# A minibinder against the loops and strands of a DUF6985 protein

A tryptophan sits on a loop of the DUF6985 domain-containing protein from Labrys monachus, offering its broad ring to an approaching binder. The site around it mixes acidic side chains, hydrophobic strand residues and loop backbone. Our binder is a helical miniprotein of 63 residues. The structures here are computed, and every effect on binding is a prediction drawn from them, with nothing measured.

Target sequence: MITKLNDPVFGELDQTEWAWIRNYRVSMFGESKEVELEVEWEEPDILPSTEQQETFLKFDRNKNKCFSDIENAIYKYYLSILNNLRNDLGDSADELMPIVSDVNGLKDLVSLQAIIIKPHYGIWENKIVFLLDCTWDTSLGLGVAMIDNKVTEVGEQDIVL

Starting binder: MSESERRVGMILYYYIKRAERGLNANLGEKLAYLDREAAGFRSERAREAYARLRAELDAILAR

A model of the two together, with the target as the first chain:
């Protein structure tokens, strides 16, 4: 089993059970951090495909716009679920799902944890998945899917995988 | 293995990653659903992968 790989596009990657991984620096909600970039493989020891490399490069070269779109999509999603979930949270609502005035109000509520380049296969062609923690659902988290650099889904983590 | 079988396995894999960070409350109904889906797997590789991951998650939850 290969434990490390030097990919011409992704650089140095470490192997896990389901993906090749590296750190990747992002700026999101005005904060810079390192997150896990995962190049998901179809089967163990399968190298990143040319198509996965192209998907990543298109994203990486346009990442400021991609993250702006992701931030705005999360904000729209948050507003769409806000009233119902605040009612369910009761006394915890102001802490876990505060009313916010703009997208930057989400900075303390969500945190990106991983970016996943899906295998170029079937329903996952040209797909990137973003997995986030969120204050209002610590069990299922938050997910965003992008296909061809366009946000297509926001919801619980499971729906985007 | 099919796309559906792989997706179920990946969902369980990311539950493990969240559980390693203590983010595992209220998984019971979701795990029951995944277990029912896995019971119908046709791929032997998918069944074996799910069983390994399910055992790994159980070990983390028992800590």
């Amino acid at each position: 089993m290969i434990t490390k790989l030097n990919d011409p596009v992704f650089g140095e990657l470490d192997q896990t059970e389901w993906a090749w991984i590296r750190n990747y620096r992002v700026s999101m909600f005005g904060e810079s951090k390192e997150v896990e970039l995962e190049v998901e493989w179809e089967e163990p020891d399968i190298l990143p495909s040319t198509e996965q490399q192209e998907t990543f490069l298109k994203f990486d070269r346009n990442k400021n716009k991609c993250f702006s779109d992701i931030e705005n999509a999360i904000y729209k999603y948050y507003l769409s679920i806000l009233n119902n979930l605040r009612n369910d949270l009761g006394d915890s609502a102001d802490e876990l799902m505060p009313i916010v005035s703009d997208v930057n109000g989400l900075k303390d509520l969500v945190s990106l944890q991983a970016i996943i380049i899906k295998p170029h296969y079937g329903i996952w062609e040209n797909k990137i998945v973003f997995l986030l923690d969120c204050t209002w659902d610590t069990s299922l988290g938050l997910g965003v899917a992008m296909i061809d650099n366009k946000v297509t889904e926001v919801g619980e983590q499971d729906i985007v995988l | 293995m099919s796309e559906s079988e792989r997706r179920v396995g990946m969902i369980l894999y990311y539950y493990i990653k969240r559980a390693e960070r203590g983010l595992n409350a209220n998984l019971g109904e979701k795990l029951a659903y995944l277990d029912r889906e896995a019971a119908g797997f046709r791929s032997e590789r998918a069944r074996e992968a799910y069983a390994r991951l399910r055992a790994e998650l159980d070990a983390i939850l028992a800590r």

That tryptophan is the target's W18. The binder lays its first helix across the site, with a loop and two further helices adding contacts at the edges. Each variant is built from, and compared with, the best design so far, called the reference.

## The early turns of the first helix

The predicted effect of E3R is negative. The binder's glutamate rests along the target loop from Y121 to W124 and hydrogen bonds to the backbone of I123. Arginine reaches only Y121, and the binder's R6 loses touch with W124. The longer, oppositely charged side chain seems to fit this loop poorly.

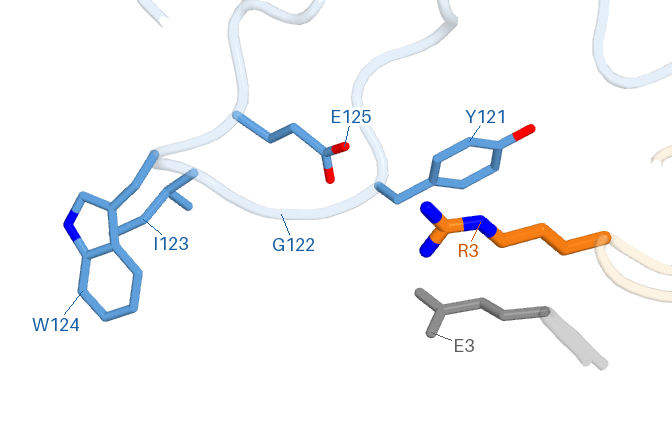
E3R beside target residues Y121 to E125, with the old side chain in gray, the new one in orange and the target's residues in blue. Throughout, dashed lines are the polar contacts of just the one model drawn; a bond that most other predictions lack is treated as absent in the text.

With R7K and K30N together, the modelled interface deteriorates. Lysine at position 7 still lies against the target's L161 but lacks arginine's hydrogen bonds to the backbone of D158 and L161. Asparagine at 30 stays on the target's L140 but, being uncharged, gives up the salt bridge to E156. Either loss could be responsible.

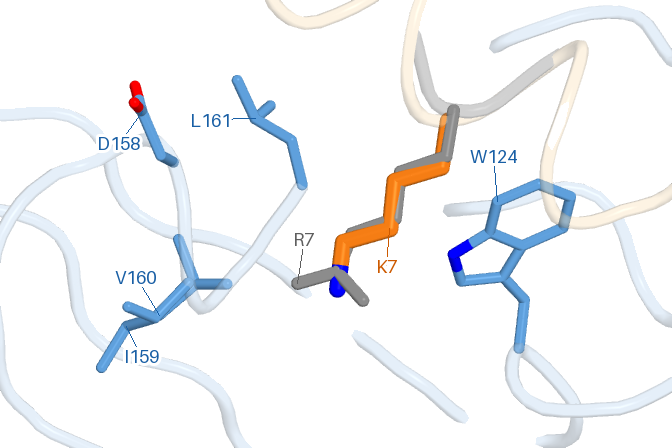
R7K with target residues W124 and D158 to L161.

M10R is predicted to be deleterious. Methionine lies against the target's W18 and E40, whereas arginine leaves W18 and forms salt bridges with E38 and E40. Meanwhile the binder's E3 and R6 each lose a hydrogen bond to target backbone. The new charge pairs apparently cannot repay the lost packing and the disturbance nearby.

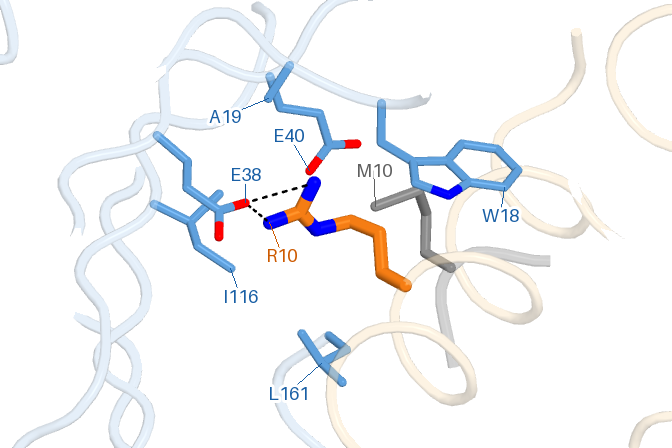
M10R among target residues W18, E38, E40, I116 and L161.

## The third helix and the N-terminal end

E56D is predicted to be neutral, so the reference stands. The binder's glutamate sits near the like-charged E17 of the target, and the shorter aspartate makes no lasting contact. Any relief may be offset by the loss of a salt bridge between the binder's R45 and the target's E43.

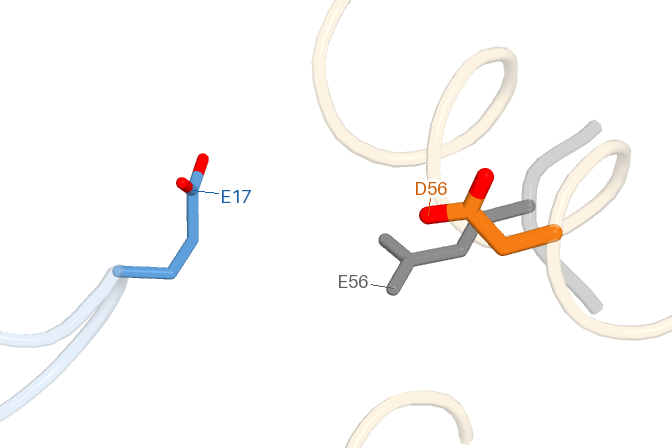
E56D near the target's E17.

Pairing E3P with L57V has a negative predicted effect. Proline keeps only Y121 from the target loop that glutamate follows, and the binder's K30 loses its salt bridge to E156. Neither leucine nor valine at 57 makes steady contact with the target.

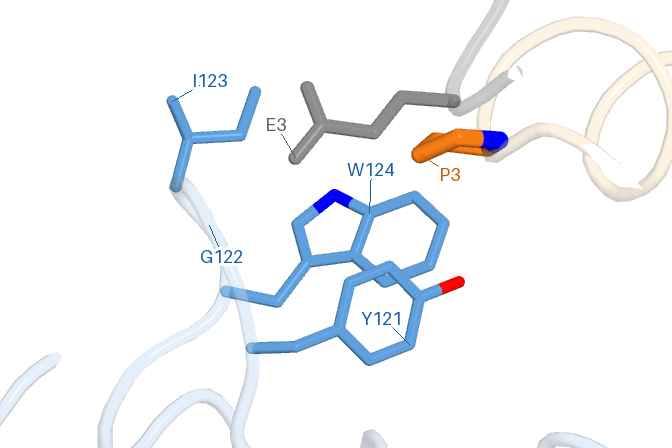
E3P, from the variant that also carries L57V, with target residues Y121 to W124.

On its own, E3P is also predicted to be damaging, so L57V is not needed to explain the previous result. Proline again meets only the target's Y121, and its side chain cannot hydrogen bond to I123. Since arginine gives up the same contacts, glutamate's fit along this loop is probably what matters.

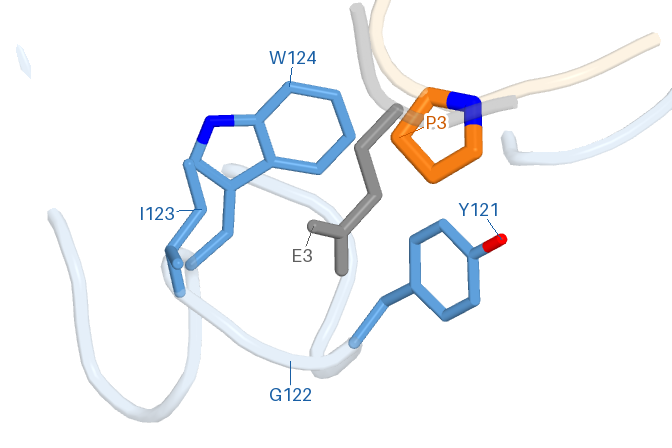
E3P alone, facing target residues Y121 to W124.

The modelled interface improves with A49M, which becomes the new reference. Alanine on the third helix has no steady contact with the target, but methionine reaches W18. A flexible, nonpolar side chain suits an indole ring, and the gain plausibly comes from covering more of it at no cost to other contacts.

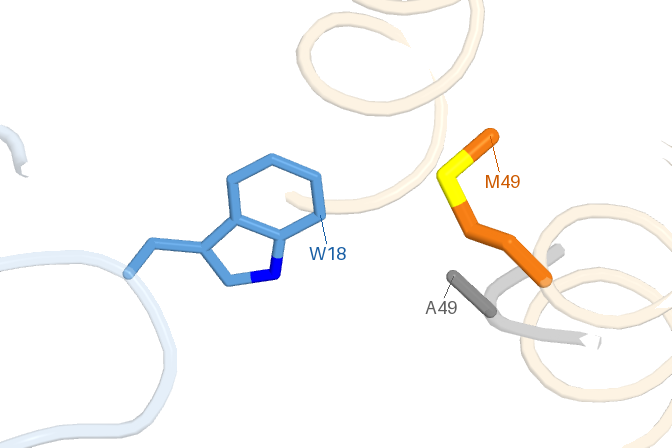
A49M next to the target's W18.

## Side chains and backbone along the target's loops

For R6H, the predicted effect is negative. Arginine forms a salt bridge with the target's E40 and hydrogen bonds to the backbone of W41 and E42. Histidine touches W18, E42 and W124 and manages a hydrogen bond to E40, but loses the salt bridge and the backbone bonds. Shorter and mostly uncharged, it seems a poor stand-in on this acidic stretch.

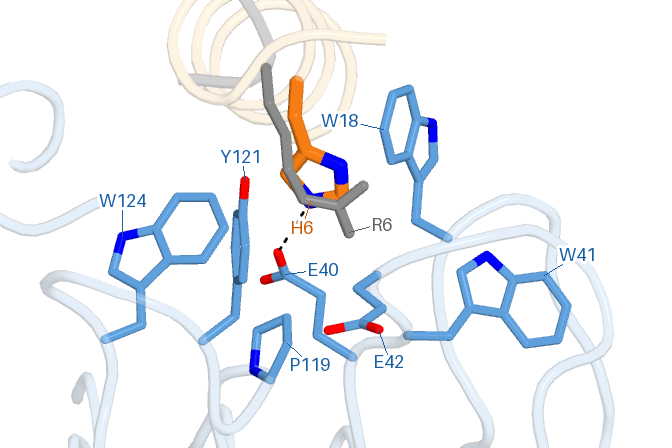
R6H with target residues W18, E40, W41, E42 and W124.

Y15L is predicted to be deleterious. The binder's tyrosine lies against the target's L140 and D158, hydrogen bonding to the latter. Leucine only grazes S139 and L140, and the binder's K30 loses its pairing with E156. The position appears to need the ring's reach, and perhaps its hydroxyl.

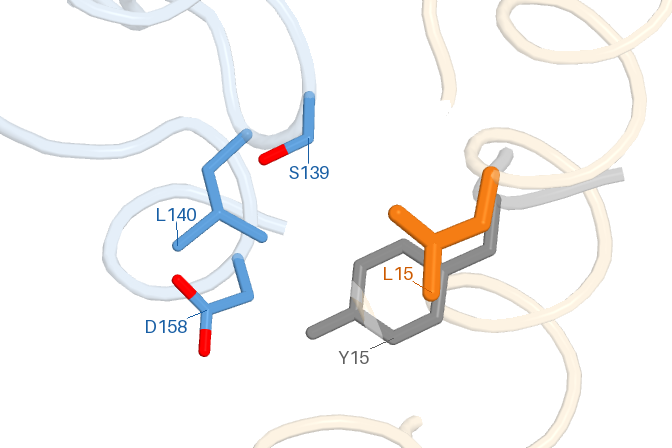
Y15L facing target residues S139, L140 and D158.

A25G, in the binder's loop, is predicted to be tolerated, and the reference stays as it is. Alanine's backbone hydrogen bonds to the target's S139, while glycine only brushes that residue. The binder's R18 now rests against S139, which may make up the difference.

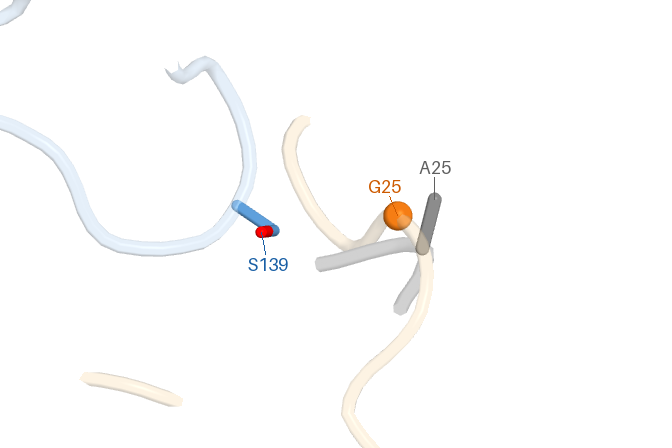
A25G beside the target's S139.

## Around the target's D133

R18A is predicted to be severely damaging. In the reference, the binder's arginine forms a salt bridge with the target's D133 and hydrogen bonds to Q157 and the backbone of T138 and S139. Alanine can do none of this, and the variant has no reliable bound arrangement to inspect.

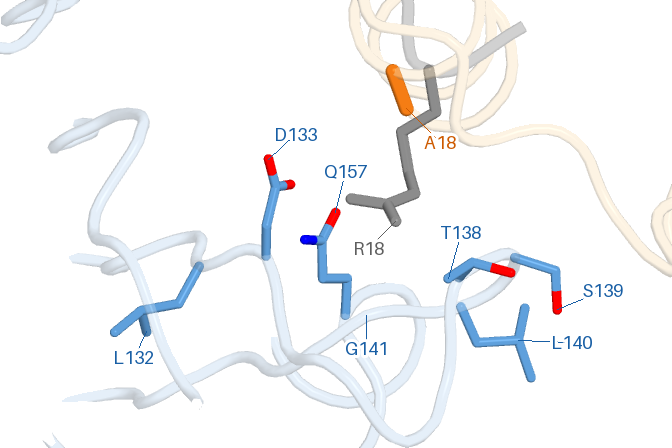
R18A with target residues D133, T138, S139 and Q157.

The modelled interface also deteriorates sharply with R18L, again leaving the binder's placement uncertain. Leucine restores some bulk but offers nothing to a carboxylate or to backbone carbonyls. Hydrophobic filling seems unable to replace arginine's polar bonds.

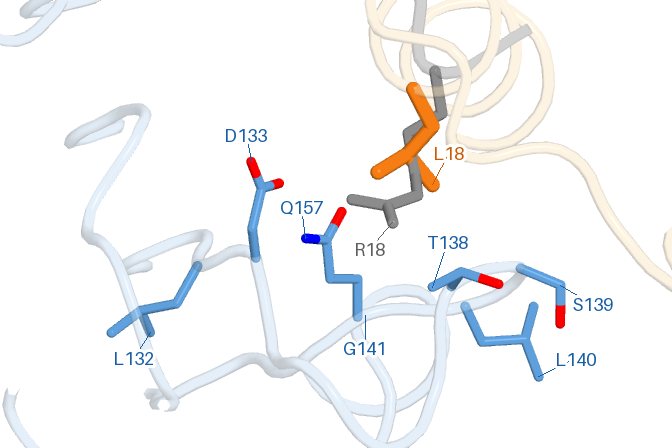
R18L with target residues D133, T138, S139 and Q157.

R18Q has a strongly negative predicted effect, with no trustworthy complex either. Glutamine can donate hydrogen bonds, but it is shorter than arginine and uncharged. Together these replacements suggest that the site needs the guanidinium group's combination of reach, charge and multiple donors.

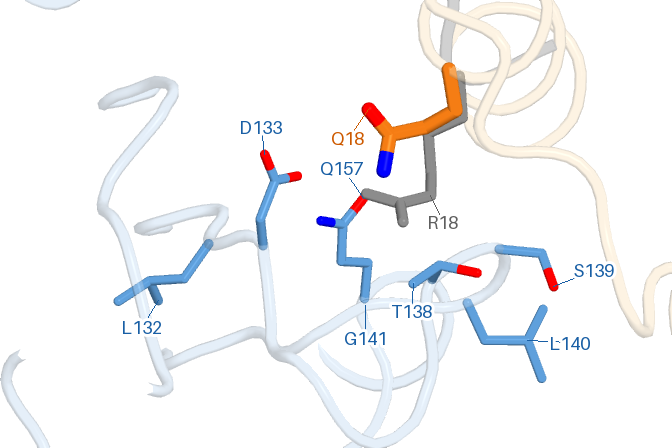
R18Q with target residues D133, T138, S139 and Q157.

## The binder's lysines and the acidic rim

K17M is predicted to be deleterious. Lysine forms salt bridges with E36 and E38 on a target strand, while methionine makes only glancing contact with E36. The binder's Y15 also slips off D158. Since the two side chains are similar in shape, the missing charge is the likely cause.

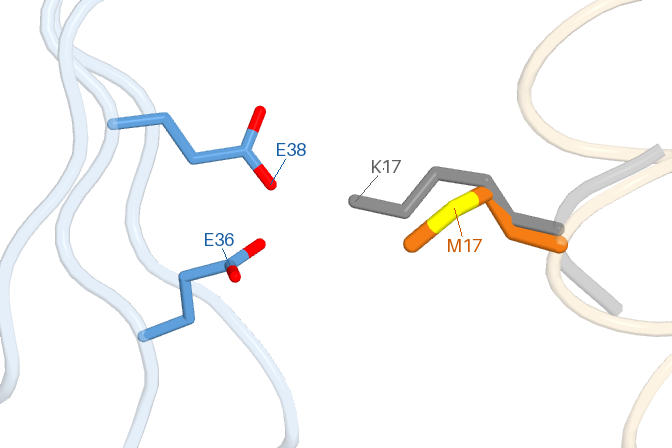
K17M opposite target residues E36 and E38.

Combining K17V and K30M is predicted to be highly damaging, and the binder finds no dependable position. These replacements remove the charges that pair with the target's E36 and E38 at one spot and E156 at another. Losing both may be too much, though neither replacement is tested alone.

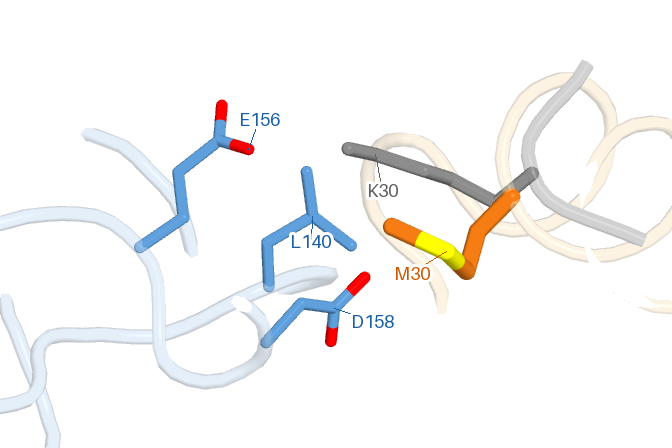
K30M, with the variant laid onto the earlier design's pose, near target residues L140, E156 and D158.

With K30D, the modelled interface deteriorates. Aspartate stays against the target's L140, but trades the salt bridge with E156 for a like charge close to D158. Several first-helix contacts vanish too, despite small gains at S139 and L140. Every variant that removes this lysine fares worse, consistent with an acidic patch that favors a positive partner.

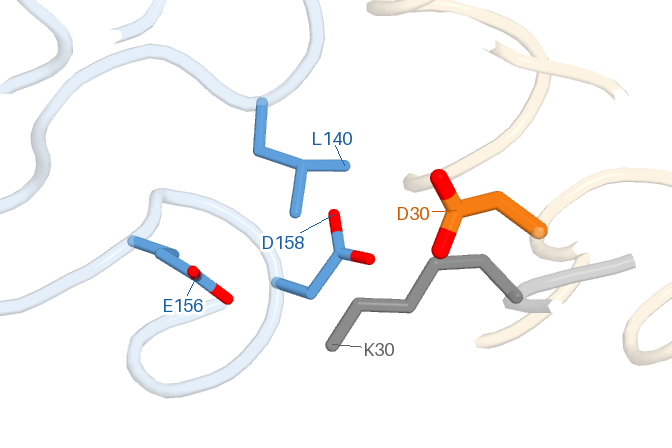
K30D near target residues L140, E156 and D158.

## The hydrophobic strands and the W18 loop

Y14W is predicted to be advantageous and joins A49M in the reference. Tyrosine lies against the target's E38, I116, L131 and L161, with a hydrogen bond to E38. Tryptophan gives up that bond but keeps the packing and extends it to A114. On this largely nonpolar surface, a broader ring appears to be worth more than the hydroxyl.

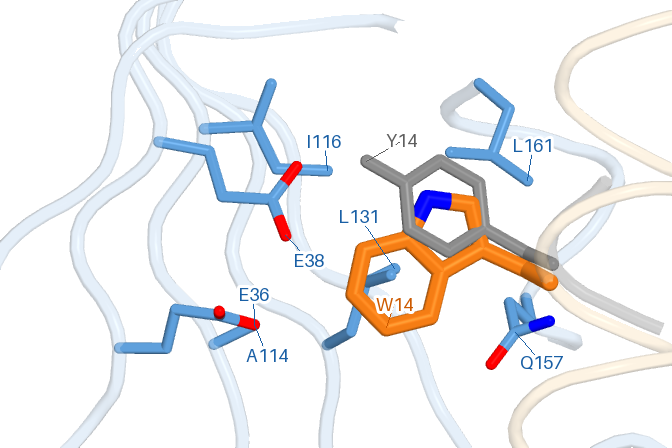
Y14W against target residues E38, A114, I116, L131 and L161.

The predicted effect of G9M with N26Q is positive, and both are carried forward. Glycine hardly meets the target's W18, whereas methionine settles against it, as the binder's M1 now does too. At 26, a passing contact with the target's S139 becomes a backbone hydrogen bond. These gains seem to outweigh the loss of the binder's R6 from W18 and R45 from E43, but the credit cannot be divided between the replacements.

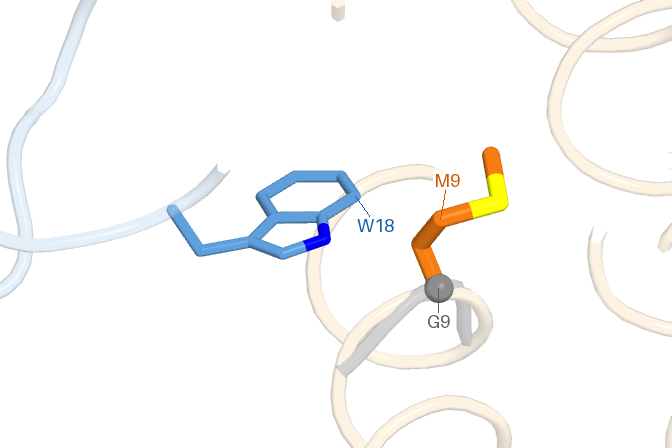
G9M beside the target's W18.

M10V is predicted to be damaging. Methionine spans the target's W18 and E40, while the short, branched valine leaves both and touches L161. Arginine here also abandons W18, which suggests that this position needs a long nonpolar side chain able to lie on the ring.

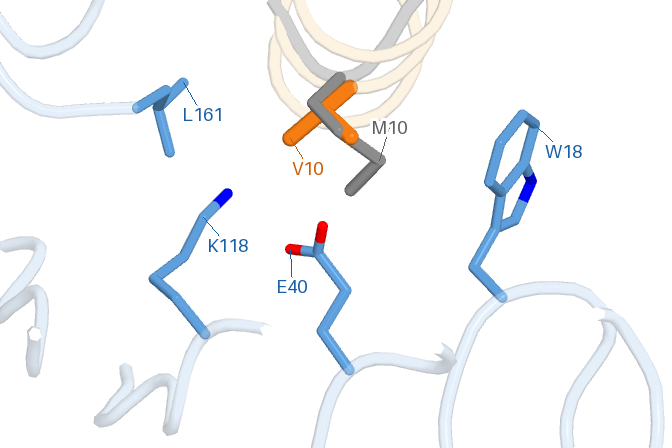
M10V among target residues W18, E40, K118 and L161.

## The assembled interface

The best design carries G9M, Y14W, N26Q and A49M. It is predicted to be far better than the starting binder, and its interface is modelled with confidence.

Final binder: MSESERRVMMILYWYIKRAERGLNAQLGEKLAYLDREAAGFRSERAREMYARLRAELDAILAR

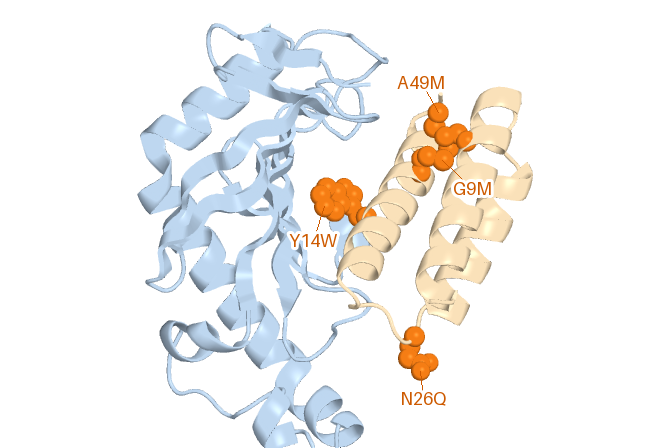
The whole final complex, with the target in pale blue, the binder in pale orange and the side chains that differ from the start as orange spheres.

## What this target wants

The predictions favor a binder that pairs positive charges with the target's acidic residues. Arginine at 18, tied to D133 and the T138–S139 backbone, is the most sensitive position tested. Arginine at 6 serves E40 and the adjoining backbone, while lysines at 17 and 30 meet E36 and E156. Arginine at 7 is probably worth keeping too, though it is only replaced as part of a pair.

Between those polar anchors, the models favor generous packing. The target's W18 suits methionines at binder positions 10 and 49, and possibly 9. The patch formed by A114, I116, L131 and L161 prefers tryptophan at 14. Tyrosine at 15 covers the target's L140, and glutamate at 3 fits the Y121–W124 loop.

The changes to avoid are neutralizing or reversing the positive anchors, shrinking the side chains at 10 and 15, and putting arginine or proline at 3. Extra positive charge is no automatic gain, as arginine at 10 shows. Positions 25 and 56 accept the conservative replacements tried, with little predicted effect.